# Redesigning a minibinder against a Nitrosocosmicus universal stress protein

Our target is a universal stress protein family member from Nitrosocosmicus, possibly a single domain of it: MYKDLNISRILVGIDGSEYSIRALEFSKNLAHKYNSQIIAFTAFNIPDMYKIFEKREEDYNTISIEKEIRELKILLSNLTKKAIEEGINLKSVFYDTKLTPDLAMTEYAESEGVNHIVIGYRGRSFENLLIGNIATSIVKISKCSVTIIK

We start from this 68-residue minibinder: HSSFPLDDEELERFLEEVGEEYNVEVEEDDDFVVFIFKGKDVALVVPKPEVNEEFVRSILSELEEYLQ

Folding the sequences together gives this model.
Amino acid sequence: MYKDLNISRILVGIDGSEYSIRALEFSKNLAHKYNSQIIAFTAFNIPDMYKIFEKREEDYNTISIEKEIRELKILLSNLTKKAIEEGINLKSVFYDTKLTPDLAMTEYAESEGVNHIVIGYRGRSFENLLIGNIATSIVKISKCSVTIIK
Amino acid sequence: HSSFPLDDEELERFLEEVGEEYNVEVEEDDDFVVFIFKGKDVALVVPKPEVNEEFVRSILSELEEYLQ
Repeated sequence: MYKDLNISRILVGIDGSEYSIRALEFSKNLAHKYNSQIIAFTAFNIPDMYKIFEKREEDYNTISIEKEIRELKILLSNLTKKAIEEGINLKSVFYDTKLTPDLAMTEYAESEGVNHIVIGYRGRSFENLLIGNIATSIVKISKCSVTIIK
Repeated sequence: HSSFPLDDEELERFLEEVGEEYNVEVEEDDDFVVFIFKGKDVALVVPKPEVNEEFVRSILSELEEYLQ
């Protein structure tokens, strides 16, 4: 296997959907071929209200947000454990940010020297990939190539 | 084969070859090239400055294997 393509670092968007899990599985195949590191990346925006307000709101919105964050972190932990068992170099990143997911992913990709991005896509057709949604937004602003798995 | 950058004629010829070789639909605009495995729900998007024959063929080959 010739390796001068230098796909050393792959970023995969993880949101808990089956589409993002399929994107990860493809990324493992690619990482095996090129001996790449995978960055399993989740961006989450915690509203300032919950960061600033007192914990008395835990019974309402705070509990729901904390549960969602906990579930995402557990998912990332489990994906990391499975990757280690499979001999894949995987790093998980949970990024608390006010950026939209597309900006968060592309900025992180640039800062970390990512060579390729893999994302899941839940739309029915690729016909308008360059128009109109988050997955399409990522491809328009990414400086590296992107694989879209459905 | 790793000619970078491709001129417009070289790029068009390459895209035609790849479209036939991998049975993919190729779309492009001013900034991007898109390779679509129709009916298989997989696509590769490459910014035009990043288009490299060896790179594109390598990724498409891996995608083709994934879809098997």

All the structures and binding effects we discuss are computed, not measured.

The site has two parts. The binder's third strand pairs with the target's last strand, A43 and V45 making backbone hydrogen bonds to target I148 and V146. Alongside, the binder's second helix covers target L5, I7, F26, L30, K33 and Y34. Each variant is built on the best design so far, the parent, and compared with it.

1. P47G/E62I is predicted to be strongly deleterious. Binder P47, in the third strand, rests against target C144 and S145, whereas glycine keeps no stable contact. On the helix, I62 retains the packing of E62 and adds target Y34, but cannot form its salt bridge to K33. Either loss could matter, as could the floppier backbone of glycine.

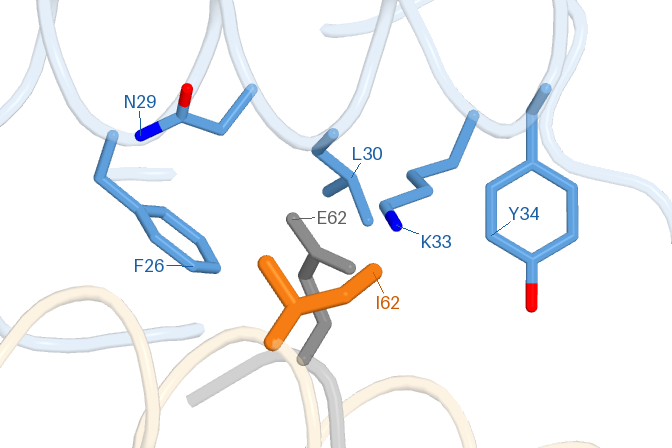
E62I beside target F26, L30, K33 and Y34, with the old side chain gray, the new one orange and target residues blue. The close-ups each come from a single predicted structure, whose polar contacts are dashed; a bond that most other predictions lack is treated as absent in the text.

2. For A43P/E50Y, the prediction is also strongly deleterious. No reliable pose emerges, so we have no new contacts to read. Binder loop residue E50 only grazes target K143 in the parent, while A43 pairs with target I148. Proline lacks an amide hydrogen and fits strands poorly, making it the likelier cause, though the swaps are not separated.

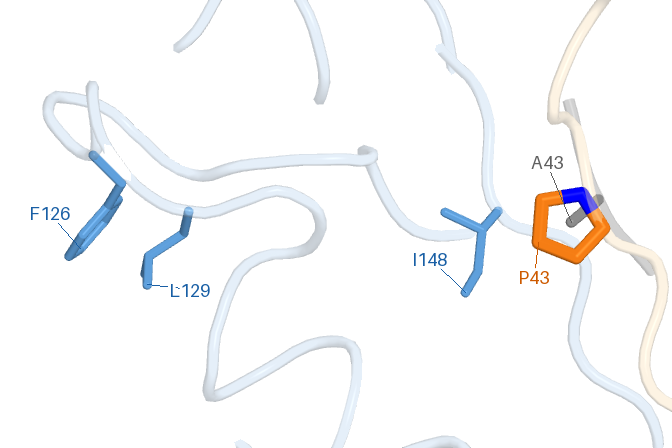
A43P with target F126, L129 and I148.

3. D41G/V42Y is predicted to be deleterious by a wide margin. The binder's loop loses its backbone hydrogen bond and most of its packing with target K150. Next door, Y42 lies against target I149 as valine does. A looser loop or a bulky ring may disturb this end of the strand pair.

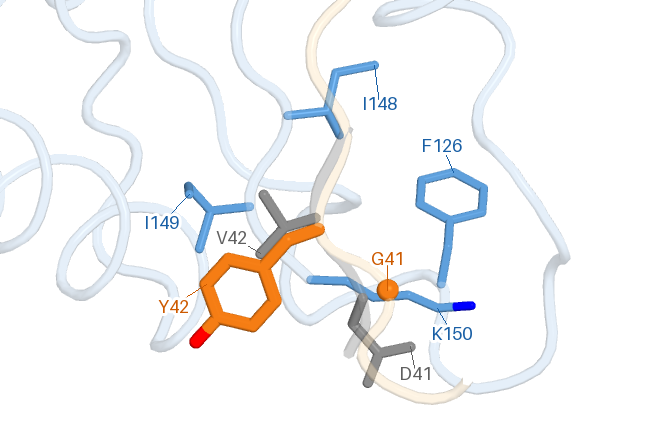
D41G/V42Y near target F126, I148, I149 and K150.

4. I59T/E62F comes out neutral in the prediction. On the binder's helix, threonine gives up isoleucine's packing on target L30. F62 loses the salt bridge but spreads over target F26, N29, L30 and K33. The ring may offset those losses, or they may simply cost little. We keep the parent.

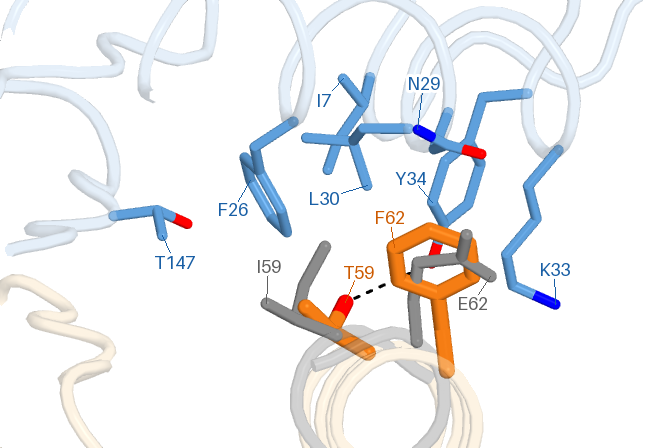
I59T/E62F among target I7, F26, L30, K33 and Y34.

5. F32D/S58L is likewise predicted to be neutral. In the binder's second strand, aspartate surrenders most of the ring's contact with target V139 and K140. On the helix, L58 trades a hydrogen bond to target Y34 for nonpolar packing against L5, I7 and Y34. The effects might cancel, and neither swap is kept.

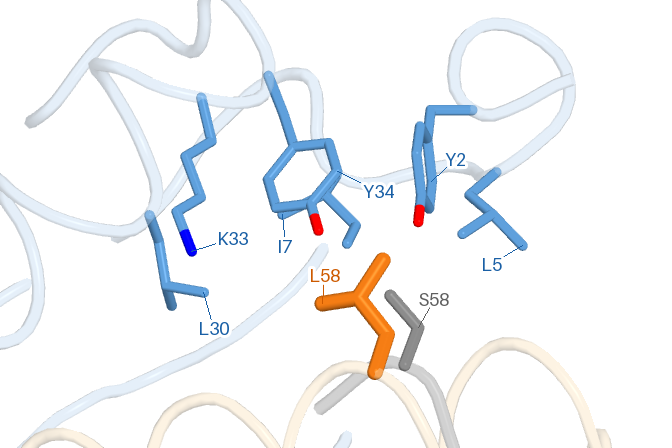
S58L facing target L5, I7 and Y34.

6. A43N alone is predicted to be strongly deleterious. The backbone hydrogen bond to target I148 survives, but alanine's packing against target F126 disappears. We can infer that a larger, polar side chain suits this hydrophobic spot poorly, even with the strands still paired.

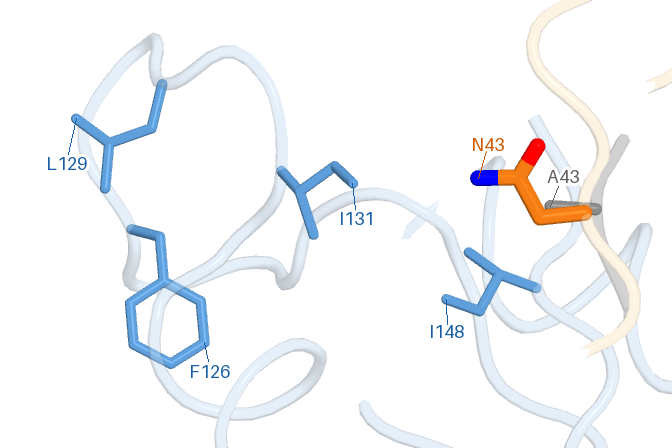
A43N with target F126, L129, I131 and I148.

7. With I36F, we get a neutral prediction. Isoleucine in the binder's second strand packs against target F126, while the larger phenylalanine only brushes it. Close contact from this position seems dispensable, and the parent stays.

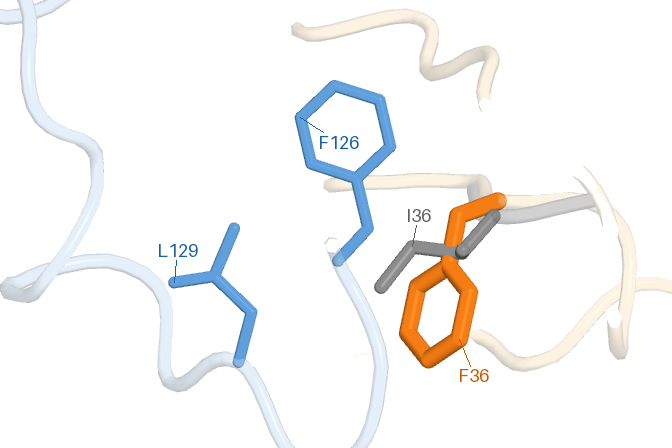
I36F next to target F126 and L129.

8. D41M is predicted to be neutral too. The binder's loop loses its backbone hydrogen bond to target K150, but the long nonpolar side chain keeps touching that lysine and reaches Y121 and L130. This looks like an even exchange, and it is not retained.

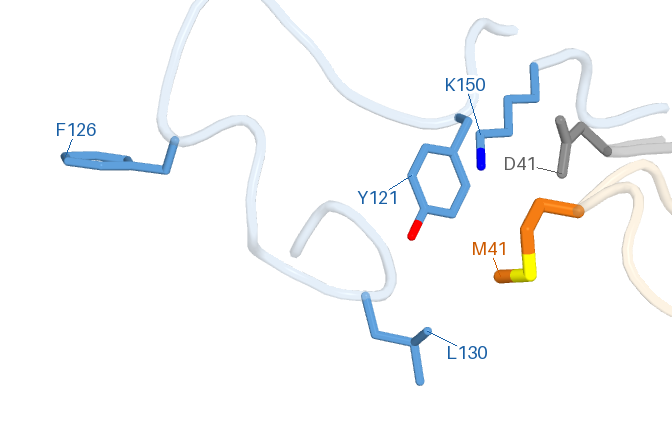
D41M among target Y121, F126, L130 and K150.

9. F55Q/Y66S has a strongly deleterious predicted effect. Two rings leave the binder's helix: F55, which lies on target I7 and S145, and Y66, which lies on target F26 and I149. Their polar replacements make only glancing contacts, and binder E62 loses its salt bridge. The helix probably loses its grip, though we cannot divide the blame.

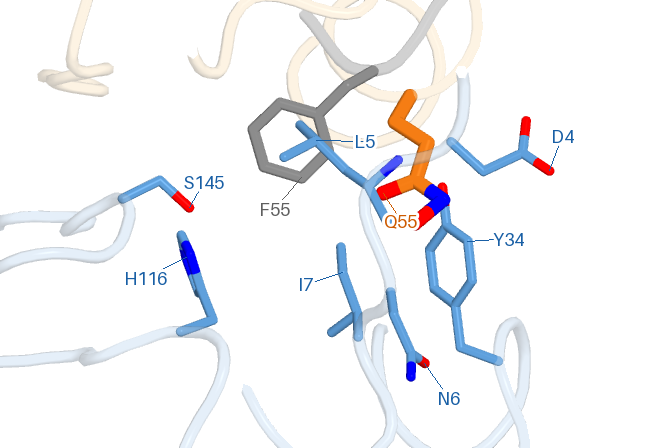
F55Q near target L5, N6, I7, Y34 and S145.

10. E54L/Y66D is predicted to be deleterious. Binder L54 touches target L5 just as glutamate does. D66 still meets target F26 and gains a hydrogen bond to N29, but no longer reaches I149. Both variants lacking a ring at binder position 66 fare worse, which hints at its value, although each carries a second swap.

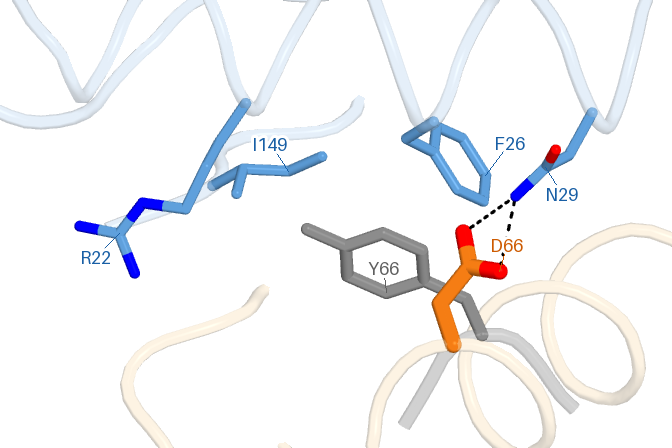
Y66D with target R22, F26, N29 and I149.

11. F32K is predicted to be beneficial. Lysine only skims target V139 and K140, where phenylalanine packs, and binder V46 and E54 lose contacts too. The contacts therefore do not explain the gain. This variant becomes the parent.

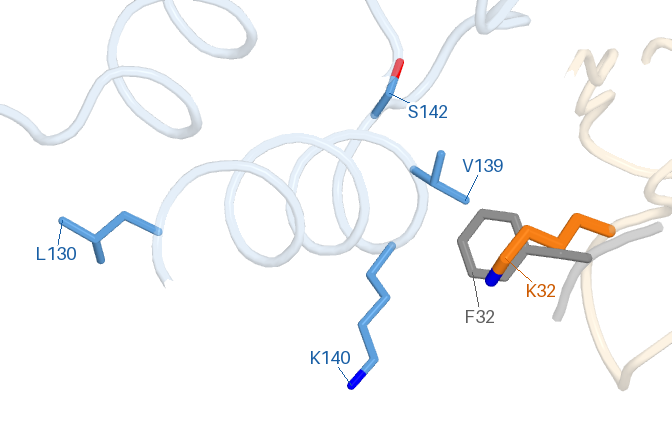
F32K beside target L130, V139, K140 and S142.

12. For V42T/Y66F, the prediction is beneficial. Binder T42, similar in shape to valine, exchanges packing on target I149 and K150 for a hydrogen bond to the K150 backbone. F66 keeps the ring on target F26 and I149 and adds R22 and E25, perhaps settling more closely without the hydroxyl. Either could contribute, and both go forward.

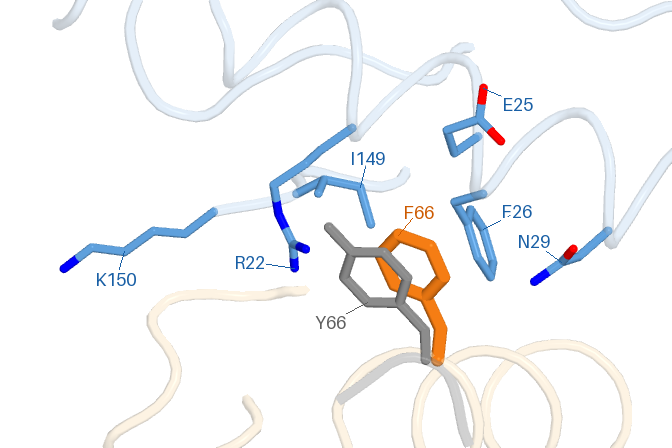
Y66F against target R22, E25, F26 and I149.

13. D7N is predicted to be neutral. Neither side chain makes lasting contact with the target from this binder loop, so removing the charge plausibly matters little. The parent is unchanged.

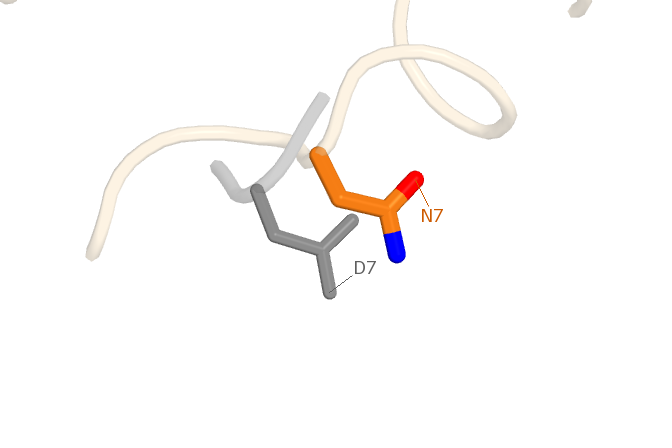
D7N, with no target residue near enough to draw.

14. S2P/S3Y also gives a neutral prediction. Neither serine at the binder's N terminus holds the target. Proline picks up target Y2, while the new tyrosine finds no steady partner. A contact between chain ends may be too peripheral to help, and we leave both swaps behind.

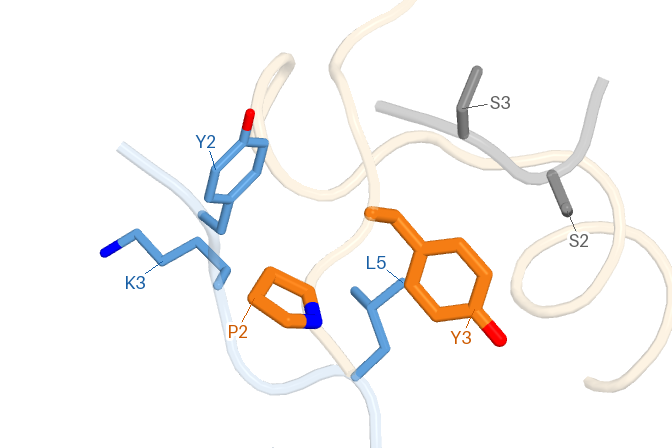
S2P/S3Y near target Y2, K3 and L5, with the old binder laid onto the new pose.

15. E53P/F55R is predicted to be beneficial. Binder position 53 has no stable target contact before or after. R55, in place of the ring, packs along target L5 and I7 and hydrogen-bonds to S145 and the backbones of L5, N6 and N115. Arginine suits such a site, with a nonpolar stalk and a tip rich in donors. That network probably drives the gain, though proline could help shape the helix start. Binder T42 loses its hydrogen bond, but both swaps join the parent.

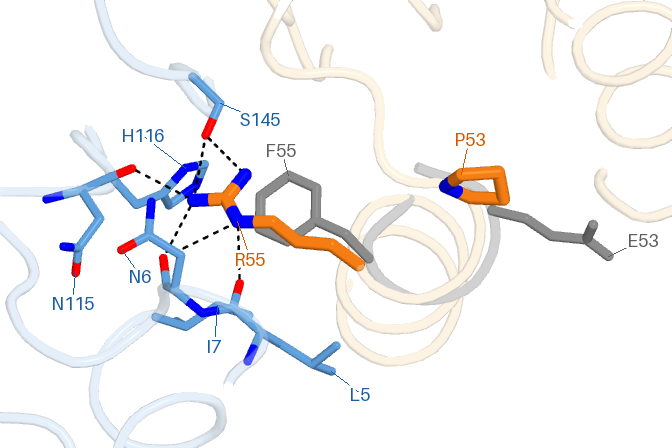
E53P/F55R with target L5, N6, I7, N115 and S145.

16. F35Y/D41G is predicted to be neutral. Binder position 35, in the second strand, stays off the target. D41, which in this parent forms a salt bridge with target K150, gives way to a glycine that hydrogen-bonds to it through the backbone. This tolerance casts suspicion on V42Y in variant 3, although the parents differ. Neither swap is kept.

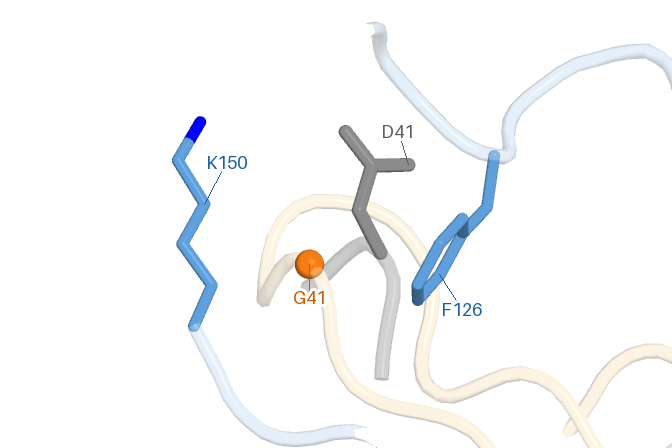
D41G near target F126 and K150.

The best design is variant 15, carrying F32K, V42T, E53P, F55R and Y66F: HSSFPLDDEELERFLEEVGEEYNVEVEEDDDKVVFIFKGKDTALVVPKPEVNPERVRSILSELEEFLQ

It is predicted to be a large improvement on the start, with a confidently modelled interface. In this model, binder K32 also hydrogen-bonds to the backbones of target V139 and S142, a possible clue to its benefit.

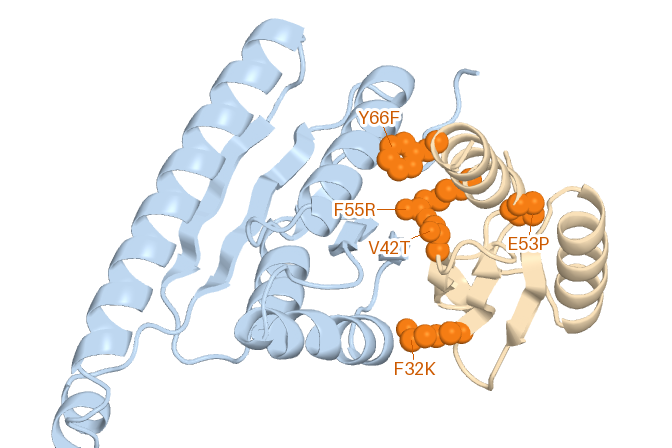
The final complex, with the target pale blue, the binder pale orange and side chains that differ from the start as orange spheres.

So what does this target want? The predictions favor a binder strand paired with target V146 and I148 through positions 45 and 43, with a small alanine at 43 rather than asparagine or proline. They favor keeping P47 and a compact residue such as threonine at 42, though the evidence there comes from paired swaps. Lysine is preferred to phenylalanine at binder position 32, while 41 is permissive.

On the binder's helix, the predictions favor nonpolar cover for target F26 and I149, supplied by L63 and an aromatic ring at 66, where variants with serine or aspartate fare poorly. At 55 they favor arginine, which both packs against target I7 and bonds to the surrounding backbone; the variant with the shorter glutamine does badly. Binder E62 pairs with target K33, but that salt bridge appears replaceable, and the swaps tried near the binder's N terminus offer no predicted gain.